The starting design was a 64-residue minibinder that laid its second helix across a Rhabditida dynein light chain, roadblock, and paired its second strand with a strand of that target.

Target sequence: MDVEETVKRMQSQKGVTGVVIMDSLGRAIRSTLNDEETVKHTSLLRQLCDKAKSVTKELDSSNDVHFLRLKTSKNEIMVAPDRDYMVVVIYDKSS

Starting design: MFEEEFKKLSPEDQTIVRLFMIVPEDRPLMEKADEIEDNEELLKMGIIRIKIGDDTSIYILLEN

All structures and outcomes here were computed, not measured. Each mutant was compared with the best design so far, the parent sequence, and all changes were in the binder.

Changing Ile16 to Ala and Asp55 to Glu was predicted to weaken binding. In the helix, alanine gained target Thr6 but gave up Ile21 and Tyr85, while in a loop, glutamate lost the backbone hydrogen bond to target Ser73. Either loss could have mattered.

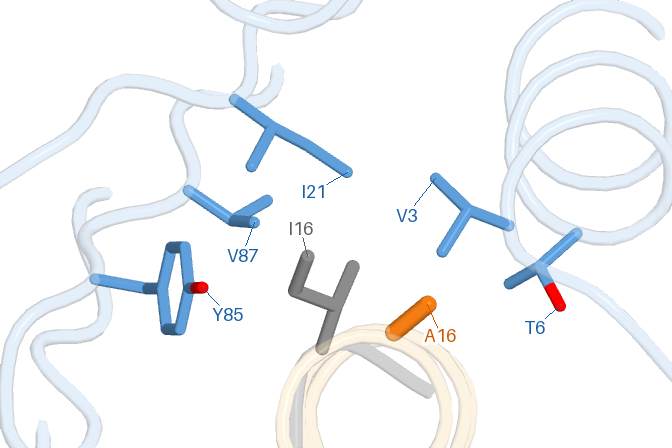
Ile16 to Ala, with the old side chain gray, the new one orange, and target residues including Val3, Ile21 and Tyr85 blue. Only one of the repeated predictions is pictured each time, with dashes for its possible hydrogen bonds; a bond that most other predictions lack is treated as absent in the text.

With Ser57 to Asp and Ile60 to Lys, predicted affinity was far lower. These strand positions had bonded to target Lys71 through the backbone and rested against target Val65, respectively. The mutant could not be placed reliably; perhaps the charges disrupted strand pairing.

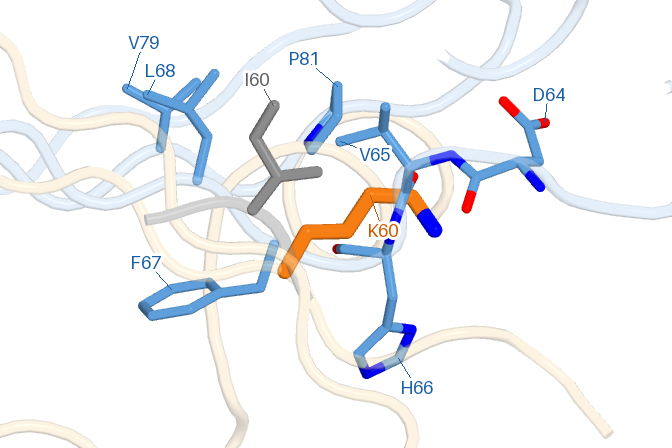
Ile60 to Lys, overlaid on the parent pose near target Val65 and Leu68.

Ile60 to Ser with Glu63 to Asn came out behind in the prediction. Small, polar serine lost the hydrophobic contact with target Val65. Asparagine kept the backbone bond to target Asp64 but dropped the hydrogen bond to His66.

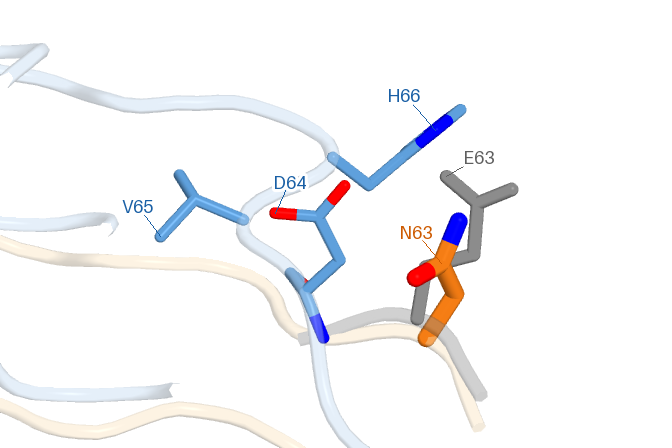
Glu63 to Asn beside target Asp64 and His66.

Phe20 to Leu and Arg27 to Lys were predicted to strengthen binding, and both entered the parent sequence. Phenylalanine had spanned a broad, mostly hydrophobic target patch, of which leucine kept only Thr6 and Val87. However, binder Val17 and Pro24 now met target Val3 and Met10, suggesting that the helix settled more comfortably. Lysine, like arginine, lay against target Met78 and Tyr91. Neither change could be credited alone.

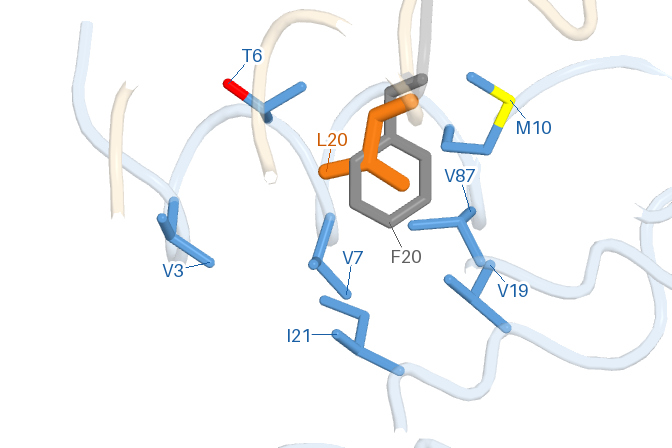
Phe20 to Leu among target Thr6, Met10, Ile21 and Val87.

Leu19 to Met with Ile22 to Leu was inferior by the score. Methionine traded target Ala80 for Pro81 and Met86. Isoleucine had touched target His66, Phe67 and Ala80, whereas leucine, branching farther from the backbone, found no lasting partner.

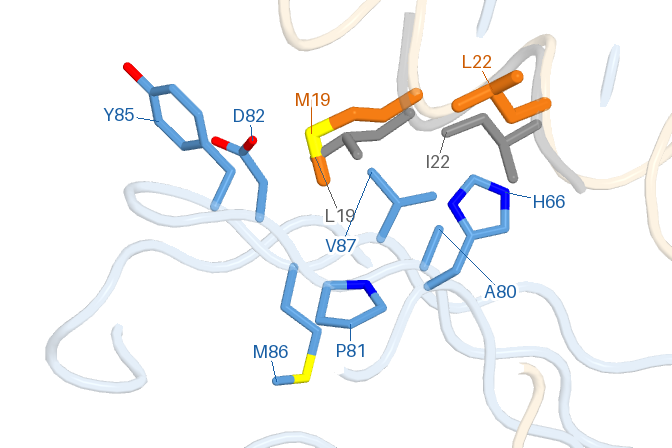
Leu19 to Met and Ile22 to Leu near target His66, Ala80 and Tyr85.

Changing Leu20 to Asn and Lys27 to Val was expected to reduce affinity. Asparagine lost target Val87 and only grazed Thr6, valine fell short of target Tyr91, and the binder shifted. A polar amide probably suited this greasy surface poorly.

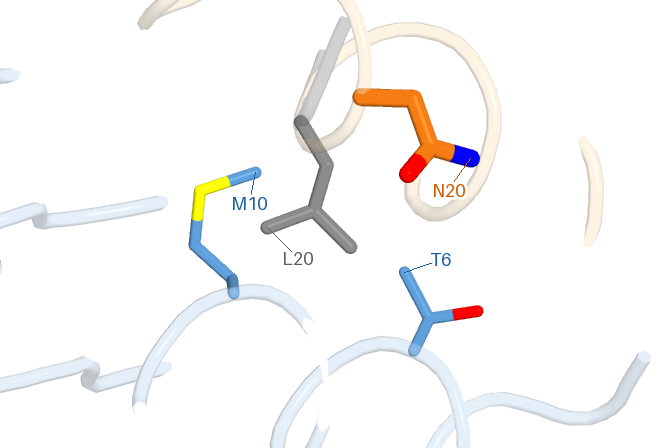
Leu20 to Asn near target Thr6 and Met10, with the parent overlaid on the new pose.

Lys27 to Arg with Tyr59 to His left predicted affinity about level, so the parent sequence stayed. Arginine kept the same partners. Histidine lost tyrosine's contact with target Lys71 but added a hydrogen bond to Arg69, possibly an even trade.

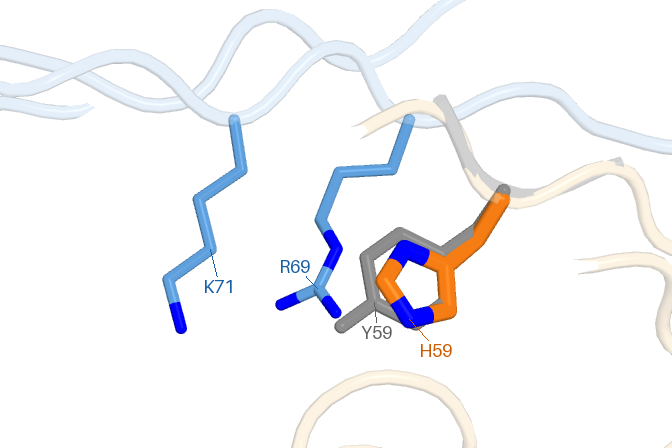
Tyr59 to His beside target Arg69 and Lys71.

Pro24 to Ala and Tyr59 to Lys came out far behind in the prediction. Alanine scarcely reached target Met10, where proline had rested. Lysine preserved the backbone pairing, but replaced a ring lying against target Arg69 and Lys71 with a positive charge near Arg69, which likely repelled it.

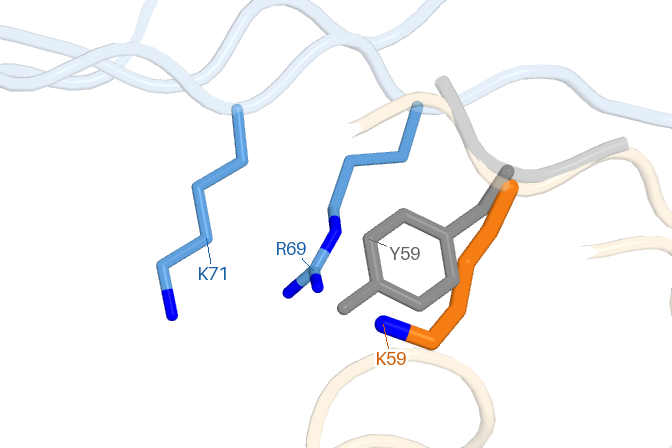
Tyr59 to Lys beside target Arg69 and Lys71.

For Ile58 to Trp with Asn64 to Ser, predicted affinity was lower. The bulky tryptophan met target Leu48 and Leu70 instead of Leu68, and the shorter terminal serine lost the hydrogen bond to target Asn63.

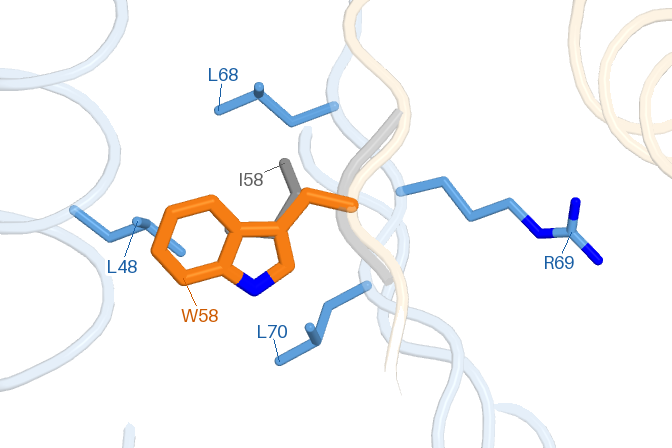
Ile58 to Trp among target Leu48, Leu68 and Leu70.

Val23 to Tyr and Asn64 to His were predicted to weaken binding greatly. Valine had nestled among target Phe67, Met78, Val89 and Tyr91. Tyrosine lost Val89 and Tyr91, perhaps being too large for the space. Histidine also gave up the hydrogen bond to target Asn63.

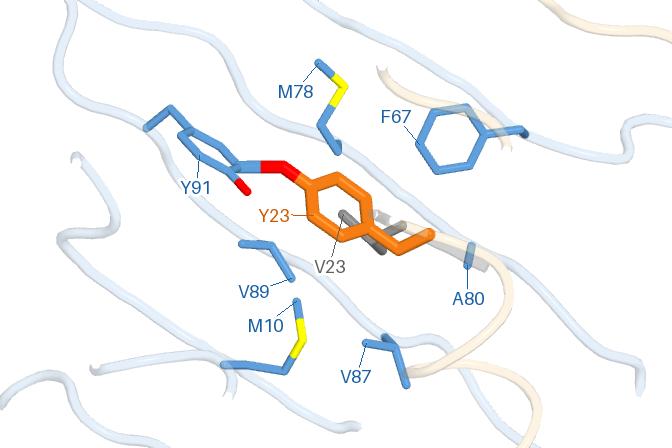
Val23 to Tyr among target Phe67, Met78, Val89 and Tyr91.

Glu12 to Ser with Asp55 to Tyr was roughly equal by the score and was not kept. Serine still touched target Tyr85. Tyrosine stayed against target Ser73 and added a backbone hydrogen bond there, without evident net benefit.

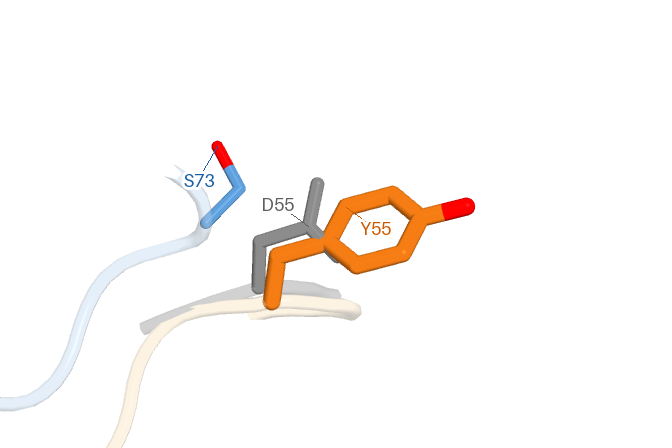
Asp55 to Tyr beside target Ser73.

Met30 to Tyr and Leu61 to Trp were expected to reduce affinity. Packing against target Arg69 passed from binder position 30 to 61, while binder Ile22 lost target His66 and Ala80, and binder Asp26 lost target Phe67. Two large rings around Phe67 may have crowded the helix away.

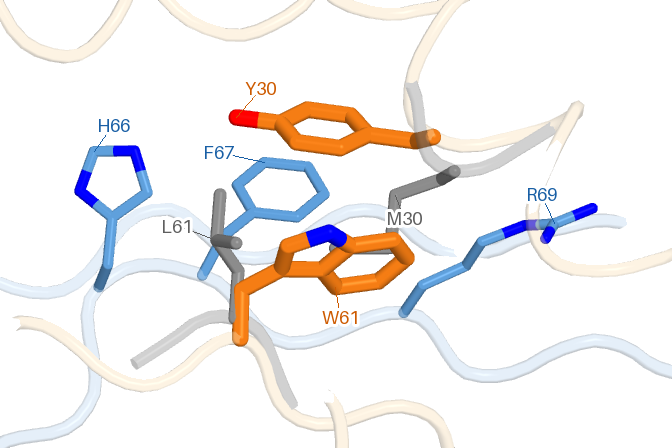
Leu61 to Trp and Met30 to Tyr around target His66, Phe67 and Arg69.

The mutant with Val23 to Leu and Lys27 to Trp was far inferior by the score. Leucine exchanged target Tyr91 for Ala80, tryptophan kept lysine's partners, and binder Ile22 lost target Phe67. These modest differences hardly explained so large a drop, though crowding was possible.

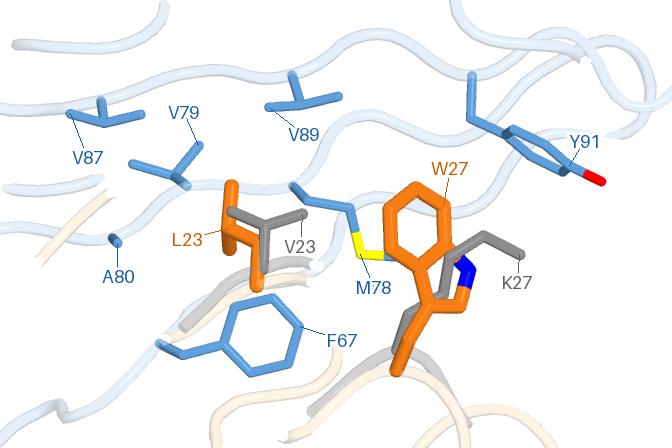
Val23 to Leu and Lys27 to Trp near target Phe67, Met78 and Tyr91.

Asp26 to Glu and Glu63 to Lys came out ahead in the prediction and joined the parent sequence. The longer Glu26 kept the hydrogen bond to target His66 and now leaned against that residue too. Lys63 lost its predecessor's hydrogen bond to His66 but retained the backbone pairing with target Asp64. A positive charge may have suited that acidic neighbor, although no salt bridge appeared and the changes were not tested separately.

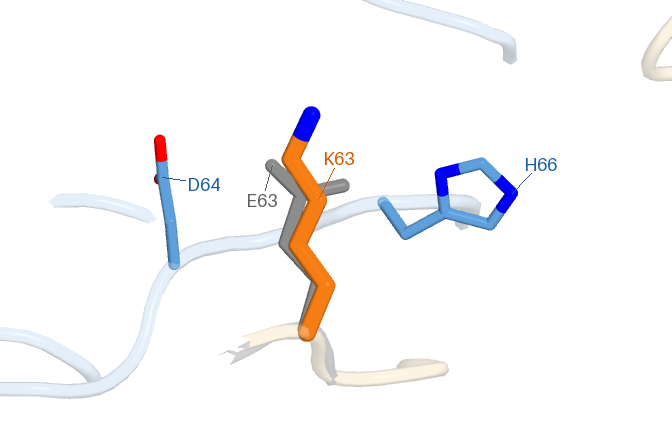
Glu63 to Lys beside target Asp64 and His66.

Glu12 to Val with Lys63 to Ser made little difference to predicted binding, and the parent sequence stood. Valine still met target Tyr85, while serine kept only the backbone bond to target Asp64. Lysine's charge therefore seemed dispensable.

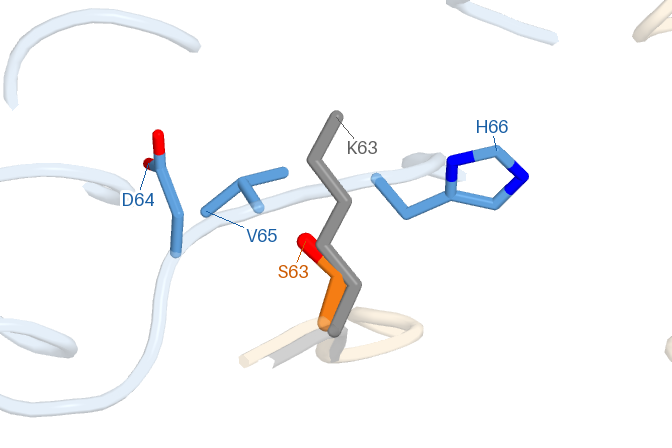
Lys63 to Ser beside target Asp64 and His66.

After changing Asp34 to Tyr and Ile58 to Asp, predicted affinity was much lower, and no dependable binding arrangement emerged. Asp34 had formed salt bridges with target Arg69 and Lys71, and Ile58 had sat against target Leu68. Removing the first charge or burying the new one could each have been costly.

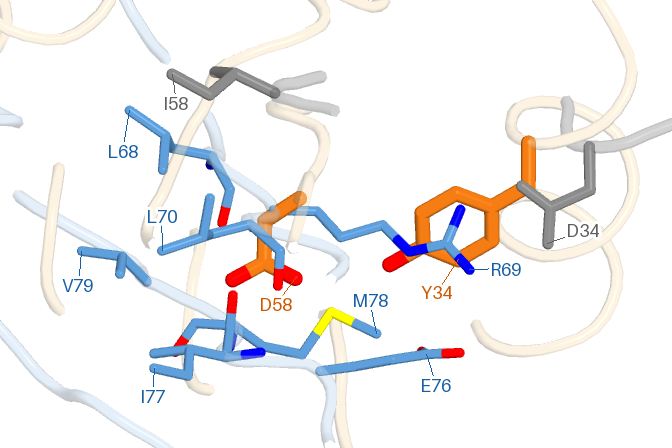
Ile58 to Asp and Asp34 to Tyr, overlaid on the parent pose near target Leu68, Arg69 and Glu76.

The best design thus carried Phe20 to Leu, Asp26 to Glu, Arg27 to Lys and Glu63 to Lys. It came out far ahead of the start in the prediction, with a confidently modelled interface.

Final design: MFEEEFKKLSPEDQTIVRLLMIVPEEKPLMEKADEIEDNEELLKMGIIRIKIGDDTSIYILLKN

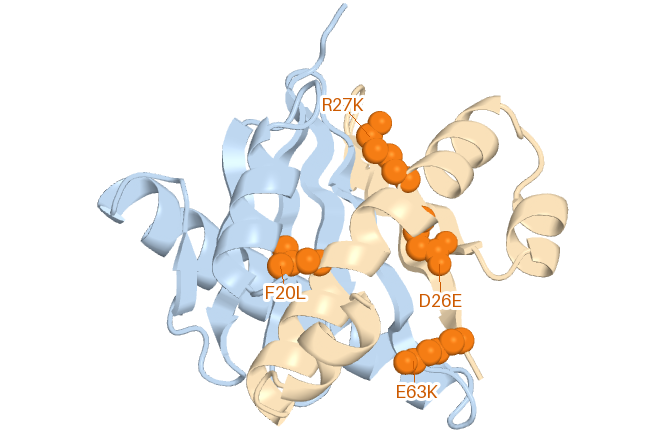
The whole final complex, with the target pale blue, the binder pale orange and the changed side chains as orange spheres.

For this target, the predictions favored a helix with modestly sized hydrophobic side chains: binder Leu19, Leu20, Ile22, Val23 and Pro24. Farther along, they favored Glu26 at target His66, a long lysine or arginine at position 27 across target Met78 and Tyr91, Met30 on target Phe67, and acidic Asp34 facing target Arg69 and Lys71.

They also favored backbone pairing along binder positions 57 to 63, with aliphatic residues at 58, 60 and 61 and a ring at 59, whereas 12 and 63 accepted varied side chains. Because changes came in pairs, the warnings remained inferences: avoid extra bulk at binder 23 or around target Phe67, polar or charged groups at binder 20, 58 and 60, and a positive charge beside target Arg69.